# Designing a minibinder for an archaeal KEOPS complex component

The target is a component of the archaeal KEOPS complex, or possibly one domain of that component.

Target sequence: MLLIEKIDNHCLLRLGFSNAIISDPEQTLKQLRSINNQTEVQLVKADLIAGPEHLQFAARNAFHSFKGKRRRSKSLAMELLLYISCQRQIAKAIRFLGVDSKDSRITIVALSESRAALEELAREAQSIVGGTPDDDLIEIQSEQRVARLQRSYGIPSRAMEAARFEGETDSSVLKRLIVERSALLDIQD

Starting binder sequence: MDKEVKFYYFKIIYEDIKHRIKKIKKQLKKTGNIEDVKEDIEDVLILLERLLRLAIKLFKEEN

Structure prediction before any mutation:
């Protein structure tokens, strides 16, 4: 099952791994990026992703910002990290979302104009990060995951209740609020 | 960015704001106490300003 989808004139890859072995995150990311020079790659904490839509909208926002006058970083991969994390500064985004050596639940997120380049990355990724492919890792499937995302993104229960549509689940309202924050990243108070 | 993507952003944020306003009205009618909804009102005002500023930026980029 290949998790590559088209976003405007780019493709987005997402690969989840459980039980990953990341002894040196910087070296691991360097290895992933060396597979080919046509991909913009990030390695992120899977537990801080609020489902596929979170990544889809972040990628779209990052691409729009990067090609326009609103870019905040020097690379599309870094711009992607800003919009996934909802952080305006790359150092904060890396601290929040970047994998460290104790993380075993990780997601590779990549953009490329070439689907073939992303397919090559997908074939090589497991040998670099170890662990077991797990496509459902980023889905919000527990109350514990909802609570963790709320704490990490600073979304109090009052805001969840204020925003909730009739019959909407915790996971759905949380996803929407994170996507909204990402969409409004460029807007200062 | 194409028109469908811009509409999508506006739809998500606009529907959130519209719904929050509806819930604020409901709560205020129920209790009559502005303090129960004060923070919710402040959140809506910030979102409205941000939505307008996003709209202006996207319109300028389209030109």
């Amino acid at each position: 099952m290949l998790l590559i989808e088209k976003i405007d004139n780019h493709c987005l890859l997402r690969l989840g791994f459980s039980n990953a072995i990341i002894s040196d995150p910087e070296q691991t990311l360097k290895q992933l990026r060396s597979i080919n020079n046509q991909t913009e790659v990030q390695l992120v904490k899977a537990d801080l992703i609020a489902g596929p839509e979170h990544l889809q909208f972040a990628a779209r926002n990052a691409f729009h910002s990067f090609k326009g006058k609103r870019r905040r970083s020097k690379s599309l991969a870094m711009e992607l990290l800003l919009y996934i994390s909802c952080q305006r500064q790359i150092a904060k985004a890396i601290r929040f979302l970047g994998v460290d050596s104790k993380d075993s639940r990780i997601t590779i997120v990549a953009l490329s104009e070439s689907r073939a380049a992303l397919e090559e990355l997908a074939r090589e990724a497991q040998s670099i990060v170890g662990g077991t492919p797990d496509d459902d890792l980023i889905e919000i499937q527990s109350e514990q995951r909802v609570a963790r995302l709320q704490r990490s993104y600073g979304i109090p229960s009052r805001a969840m209740e204020a925003a909730r549509f009739e019959g909407e689940t915790d996971s759905s309202v949380l996803k929407r609020l994170i996507v909204e924050r990402s969409a409004l990243l460029d807007i200062q108070d | 960015m194409d028109k469908e993507v811009k509409f999508y952003y506006f739809k998500i944020i606009y529907e959130d704001i519209k719904h929050r306003i509806k819930k604020i009205k409901k709560q205020l009618k129920k209790t009559g106490n502005i303090e129960d909804v004060k923070e919710d009102i402040e959140d809506v005002l910030i979102l409205l300003e941000r939505l307008l500023r996003l709209a202006i930026k996207l319109f300028k980029e389209e030109n």

Every structure here, and every gain, loss or tie, is computed rather than measured.

## Charged side chains on the binder's helices

What does the mutation R50K do in the binder's second helix?

It is predicted to stabilize the complex, and this variant becomes the baseline. Arg50 rests against the target's Leu184 and Ile187. Lysine keeps that packing and adds a salt bridge to the target's Asp189, which may explain the gain. Elsewhere, binder Ile13 meets the target's Glu180, while binder Leu54 loses touch with Ile187.

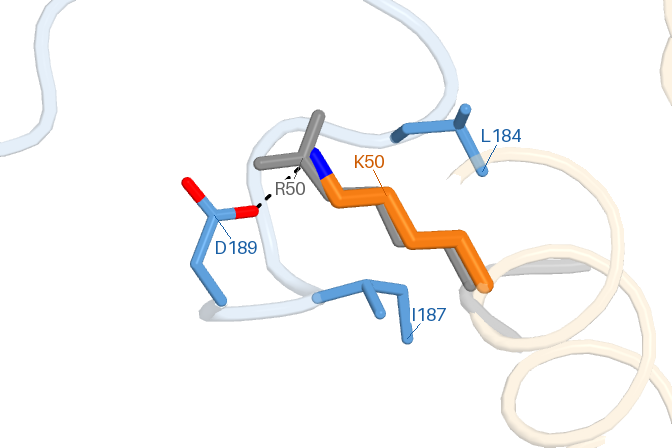
R50K beside the target's Leu184, Ile187 and Asp189, with the old side chain in gray, the new one in orange and target residues in blue. Here and below, any dashes link polar atoms that lie close in one sampled model; the text goes by what most predictions agree on, which may be fewer bonds.

How does D40V, earlier in the same helix, compare?

It comes out far behind in the prediction and is dropped. Binder Asp40 forms a salt bridge with the target's Arg158, as do its neighbors Glu39 and Asp43 in the starting design. With valine, the binder can no longer be placed reliably on the target. A small hydrocarbon cannot pair with arginine, so the acid probably helps anchor this end of the interface.

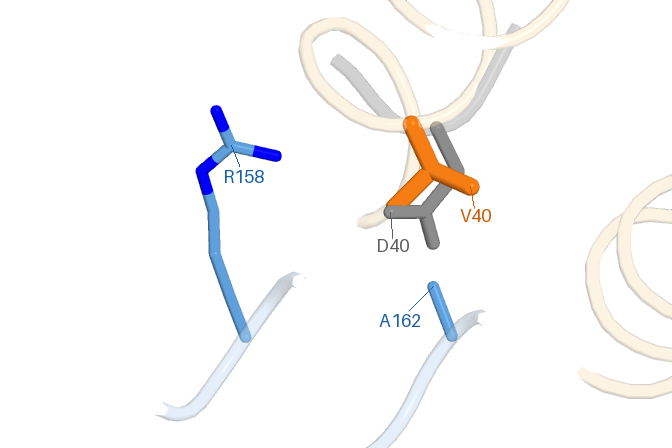
D40V with the target's Arg158 and Ala162.

What happens with D16S/E61K, one mutation in each helix?

The pair is predicted to be strongly deleterious, so the baseline stays. Binder Asp16 lies against the target's Glu180 despite their shared charge, and in the starting model it also pairs with the target's Arg176. Binder Glu61 forms a salt bridge with the target's Arg70. The variant removes one acid and reverses the other's charge, and yields no dependable model of the complex. Either mutation, or both, could be responsible.

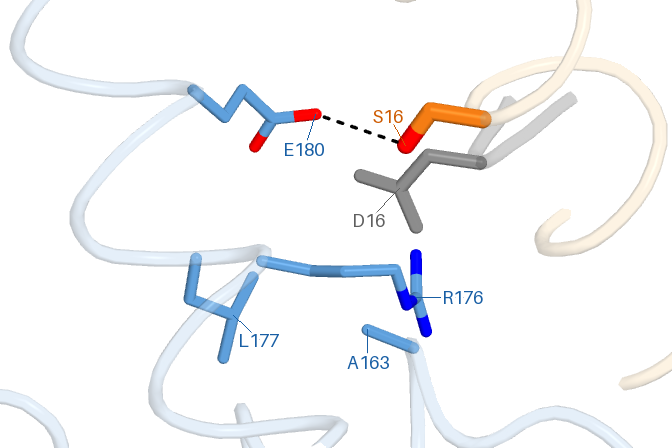
D16S among the target's Ala163, Arg176, Leu177 and Glu180.

Does R53K, in helix 2, change the prediction?

It is predicted to be neutral and is not adopted. Like arginine, lysine at binder position 53 lies along the target's Ile187 and donates a hydrogen bond to the backbone of Gln188. Either long, positive side chain seems able to do this job.

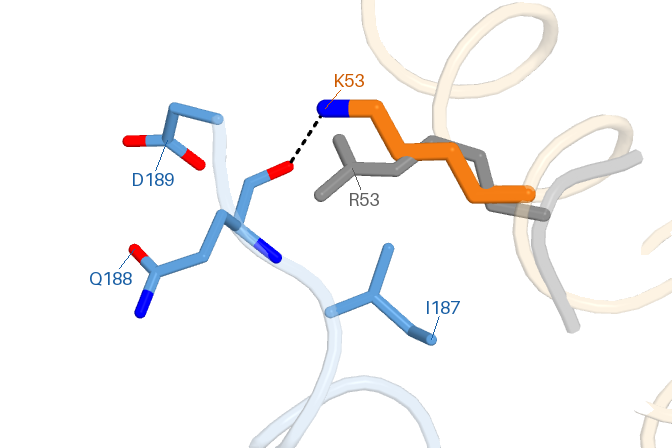
R53K near the target's Ile187, Gln188 and Asp189.

What about E61L, near the binder's C-terminus?

This variant runs about level with the baseline, which is retained. The salt bridge from binder Glu61 to the target's Arg70 disappears, and leucine finds no lasting partner. That bridge therefore seems to contribute little. The result points toward position 16 in the D16S/E61K loss, though a lysine near Arg70 could cost more than a leucine does.

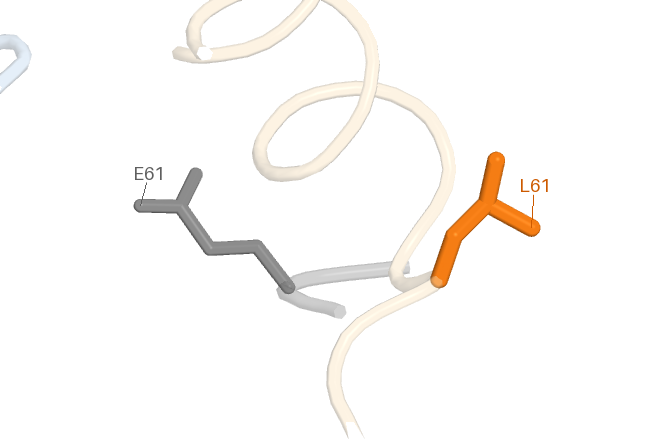
E61L, with the old binder overlaid on the new pose and no target residue near enough to draw.

## The target-facing side of helix 1

How does the binder fare with Y9F/H19N?

It comes out far ahead in the prediction, and both mutations enter the baseline. Binder Tyr9 sits against the target's Phe57, Asn61 and Ala183, with hydrogen bonds to Asn61 and the backbone of Phe57. Phenylalanine gives up those bonds and nestles among Phe57, Val179 and Ala183, a nonpolar patch that plausibly suits a ring without a hydroxyl.

Further along, binder His19 touches the target's Arg164 and Phe165 and hydrogen-bonds to the Arg164 backbone. Asparagine keeps that bond and the Phe165 contact, and its compact amide also bonds to the backbone of Ala163. Both changes make chemical sense, but neither is tested alone, so the credit belongs to the pair.

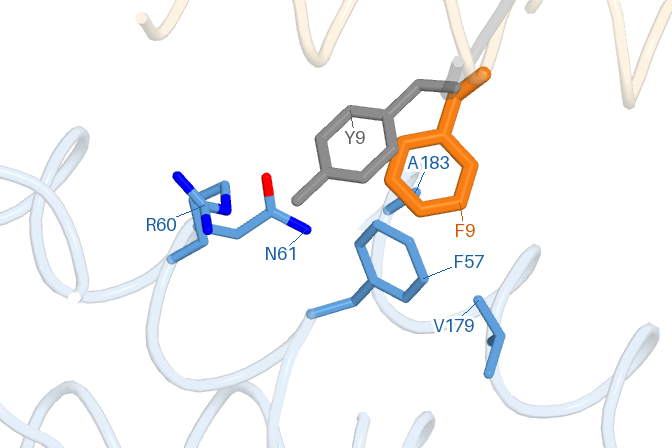
Y9F with the target's Phe57, Arg60, Asn61, Val179 and Ala183.

What is the effect of D2Q, at the start of this helix?

It is predicted to destabilize the complex and is set aside. Binder Asp2 makes a backbone hydrogen bond with the target's His64. Glutamine also hydrogen-bonds to His64 and leans against it, so the contacts do not explain the loss. One possibility is that the negative charge matters, since aspartate often steadies the first turn of a helix and the target's Arg70 is nearby.

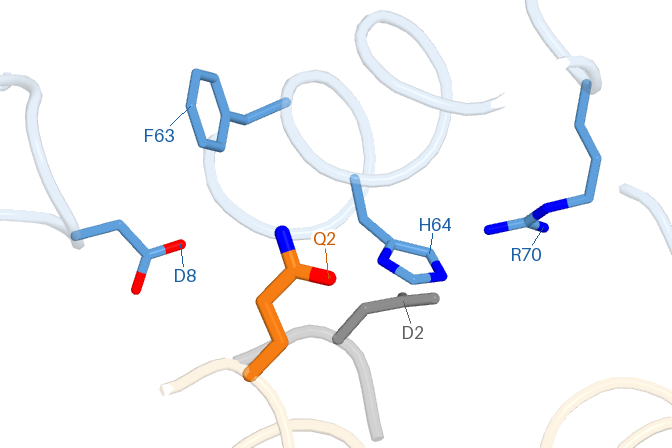
D2Q near the target's Asp8, Phe63, His64 and Arg70.

## Around the target's C-terminal region and Arg70

Where does L47F/K50R, in helix 2, leave the design?

It is far inferior by the score, and neither mutation is kept. Binder Leu47 only grazes the target's Leu184, whereas phenylalanine presses against it. Arginine at position 50 retains lysine's packing with Leu184 and Ile187 and extends to Gln188, and binder Ile12 now meets the target's Arg176. The added contact evidently does not help. Restoring arginine undoes an earlier gain, and the larger ring may crowd the site, but their shares cannot be separated.

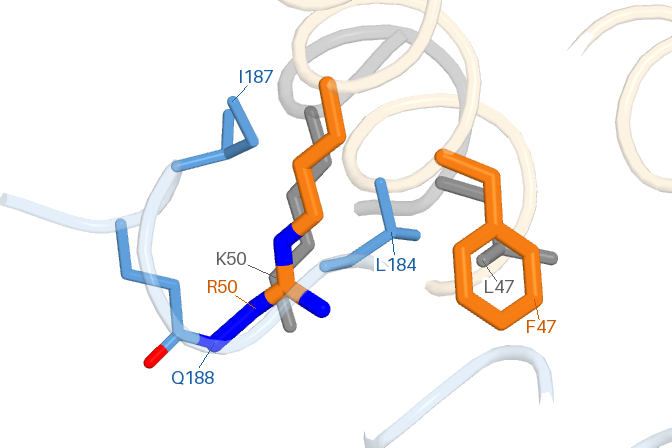
L47F/K50R against the target's Leu184, Ile187 and Gln188.

What follows from D16N, in helix 1?

The prediction drops steeply, and the baseline stands. Here binder Asp16 forms a salt bridge with the target's Arg176 while lying against Glu180. Asparagine has nearly the same shape and would remove the repulsion from Glu180, yet the modelled binding position becomes uncertain. This suggests that the negative charge, probably through Arg176, is worth more than the repulsion costs.

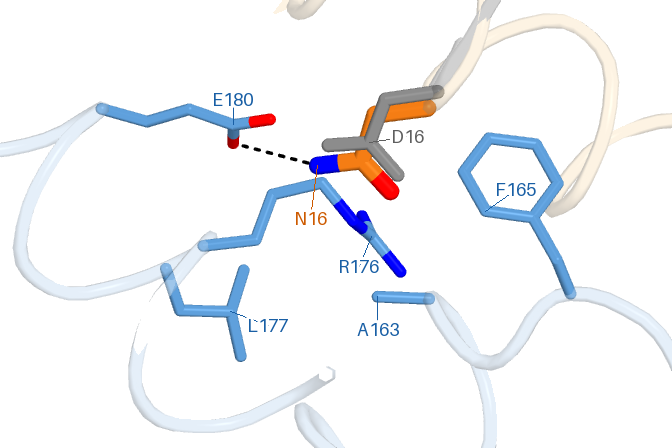
D16N surrounded by the target's Ala163, Phe165, Arg176, Leu177 and Glu180.

How is R53D received in helix 2?

It comes out behind in the prediction and is not carried forward. Both side chains touch the target's Ile187, and binder Glu61 picks up a hydrogen bond to the target's His64, so no lost contact accounts for the result. Since lysine is tolerated here, the likely trouble is that aspartate is short and brings negative charge near the target's acidic tail, which ends in Asp189.

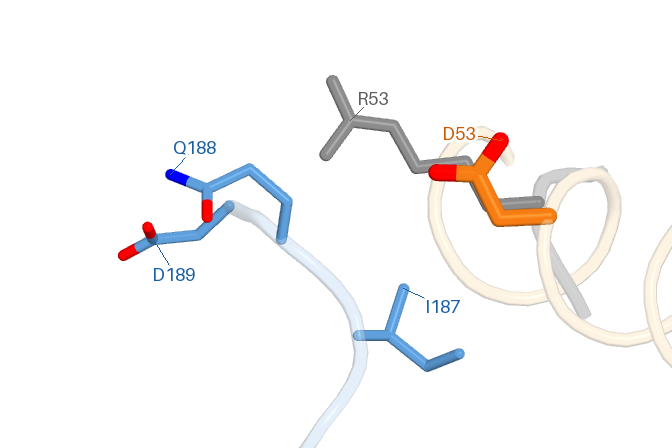
R53D beside the target's Ile187, Gln188 and Asp189.

Does K6R, early in helix 1, make a difference?

The predicted effect is neutral, so lysine stays. Binder Lys6 has no consistent target partner, while arginine reaches the target's His64 with a hydrogen bond. An exposed bond of this kind competes with water and restrains a flexible side chain, which may be why it brings no net benefit.

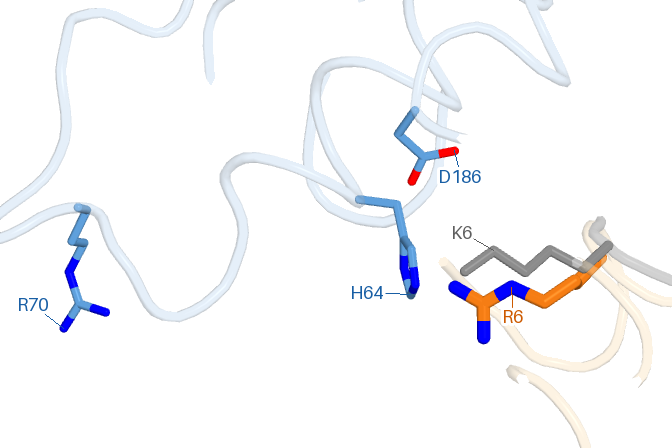
K6R with the target's His64, Arg70 and Asp186.

What does the combination D16W/K57R do?

It is predicted to be highly deleterious and is discarded. Tryptophan replaces the binder acid that pairs with the target's Arg176. Binder Lys57, in helix 2, rests on the target's Ile187 and forms a salt bridge with Asp186, close to the like charge of Arg70. Arginine preserves that positive charge, but the variant has no trustworthy pose in which to examine it. Earlier results make position 16 the likelier cause.

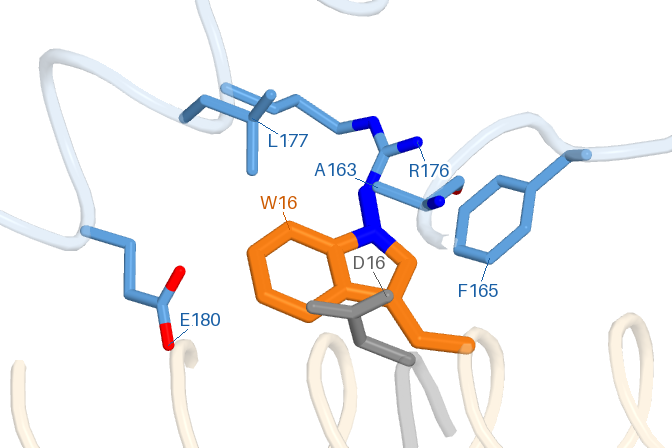
D16W amid the target's Ala163, Phe165, Arg176, Leu177 and Glu180.

And what does D16W do by itself?

It too falls far behind in the prediction, leaving the baseline in place. Again the binder's position on the target is unresolved, so tryptophan is sufficient for a large loss and K57R remains unjudged. Its bulk may hurt, but small serine and similarly shaped asparagine also appear in variants with large losses. What all three lack is the charge to pair with the target's Arg176.

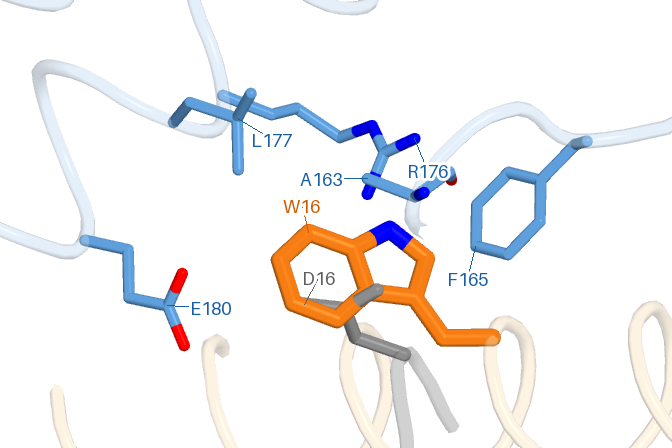
D16W as a single mutation, with the target's Ala163, Phe165, Arg176, Leu177 and Glu180.

## The binder's N-terminal stretch and the interface margins

What comes of V5L, in helix 1?

It is predicted to be beneficial and joins the baseline. Binder Val5 makes only glancing contact with the target's Arg60 and Asn61. The longer leucine settles against Phe57 and Arg60, probably extending the nonpolar contact made by binder Phe9. Binder Ile12 also meets the target's Glu180, and the salt bridge from binder Lys57 to the target's Asp186 is lost without cancelling the gain.

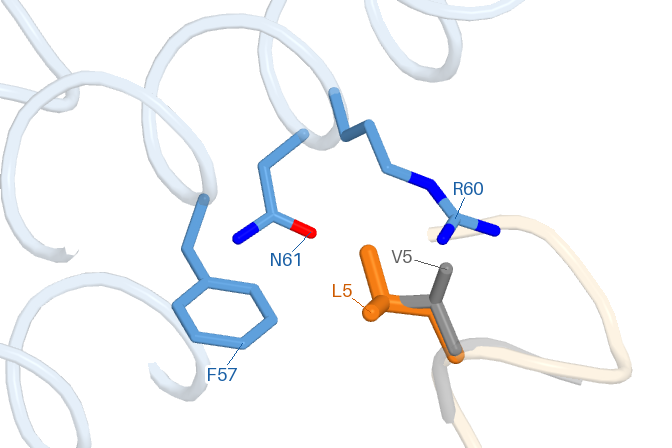
V5L next to the target's Phe57, Arg60 and Asn61.

How does I12M, two turns further along, measure up?

It roughly ties with the baseline in the prediction and is left out. Binder Ile12 touches the target's Glu180, and methionine spreads to Arg176 and Val179 as well. Binder Phe9 gains contact with the target's Asn61 and the Lys57 salt bridge returns, while binder Asp40 parts from the target's Ala162. These shifts may offset one another, or methionine's flexibility may cancel the value of its reach.

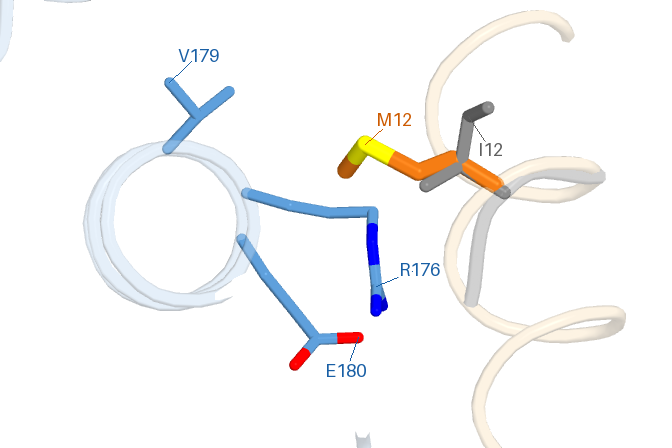
I12M with the target's Arg176, Val179 and Glu180.

What about D36L, early in helix 2?

The score is essentially unchanged, and aspartate is retained. Neither side chain at binder position 36 holds a contact with the target, although binder Lys6 and Lys57 now sit near the like-charged Arg70 of the target. Much the same acid-to-hydrocarbon swap is very costly at position 40, presumably because that acid has a partner.

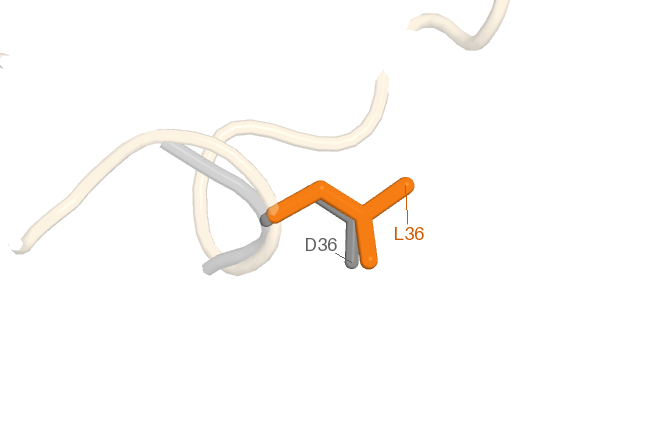
D36L, with no target residue within drawing range.

What does M1S do at the binder's N-terminus?

The variant is superior by the score and becomes the baseline. Met1 lies against the target's Ala183, whereas serine only brushes the target's Asp8 and His64. Meanwhile binder Asp2 gains a salt bridge to the target's Arg70 and binder Leu5 reaches the target's Asn61, though binder Lys6 is close to Arg70's positive charge. The benefit may be indirect, with a small polar residue letting the start of the helix sit more favorably.

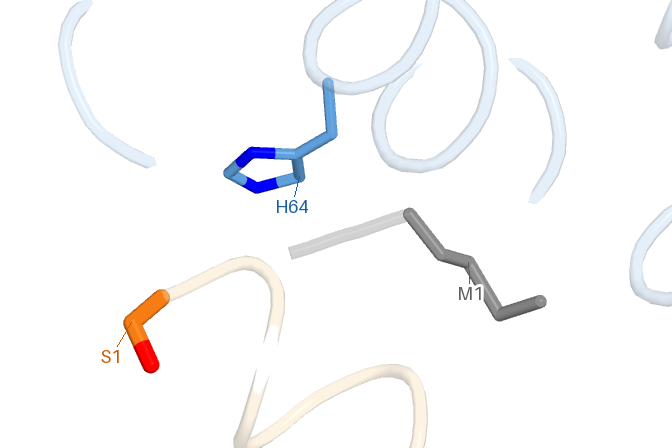
M1S near the target's His64, with the old binder overlaid on the new pose.

## What this target wants from a binder

The best design overall carries M1S/V5L/Y9F/H19N/R50K. It comes out far ahead of the starting binder in the prediction, and its interface is modelled with confidence.

Final binder sequence: SDKELKFYFFKIIYEDIKNRIKKIKKQLKKTGNIEDVKEDIEDVLILLEKLLRLAIKLFKEEN

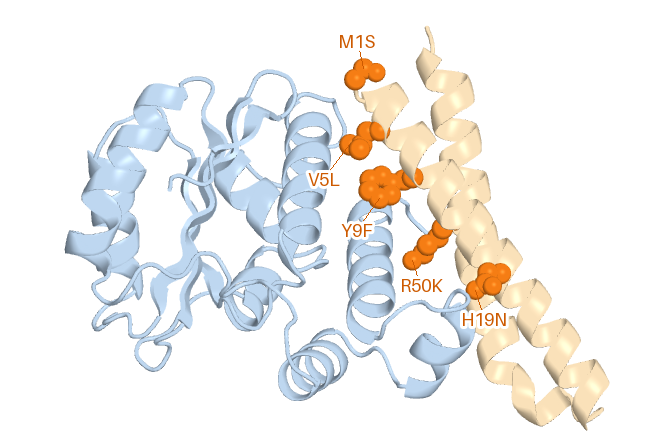
The whole final complex, with the target in pale blue, the binder in pale orange and side chains that differ from the start as orange spheres.

The predictions most clearly favor aspartate at two binder positions: 16, facing the target's Arg176, and 40, which joins binder Glu39 and Asp43 around the target's Arg158.

Along helix 1, they favor nonpolar side chains against the target's Phe57 patch, with leucine at position 5 and phenylalanine at 9 alongside the untested Tyr8. Asparagine at 19, favored jointly with Phe9, bonds to the target backbone at Ala163 and Arg164. The binder's untested Ile13, Arg20 and Lys23 complete this face. At the N-terminus, the preference is for a small serine followed by aspartate.

On helix 2, long positive side chains suit the target's Leu184, Ile187 and acidic tail, with lysine preferred at binder position 50 and either lysine or arginine at 53. The substitutions tried at binder positions 6, 12 and 36, and leucine at 61, make little predicted difference.

The predictions argue against removing the charge at binder positions 16 or 40, placing an acid at 53 or glutamine at 2, and combining phenylalanine at 47 with arginine at 50. Extra contacts alone do not reliably improve predicted binding to this target.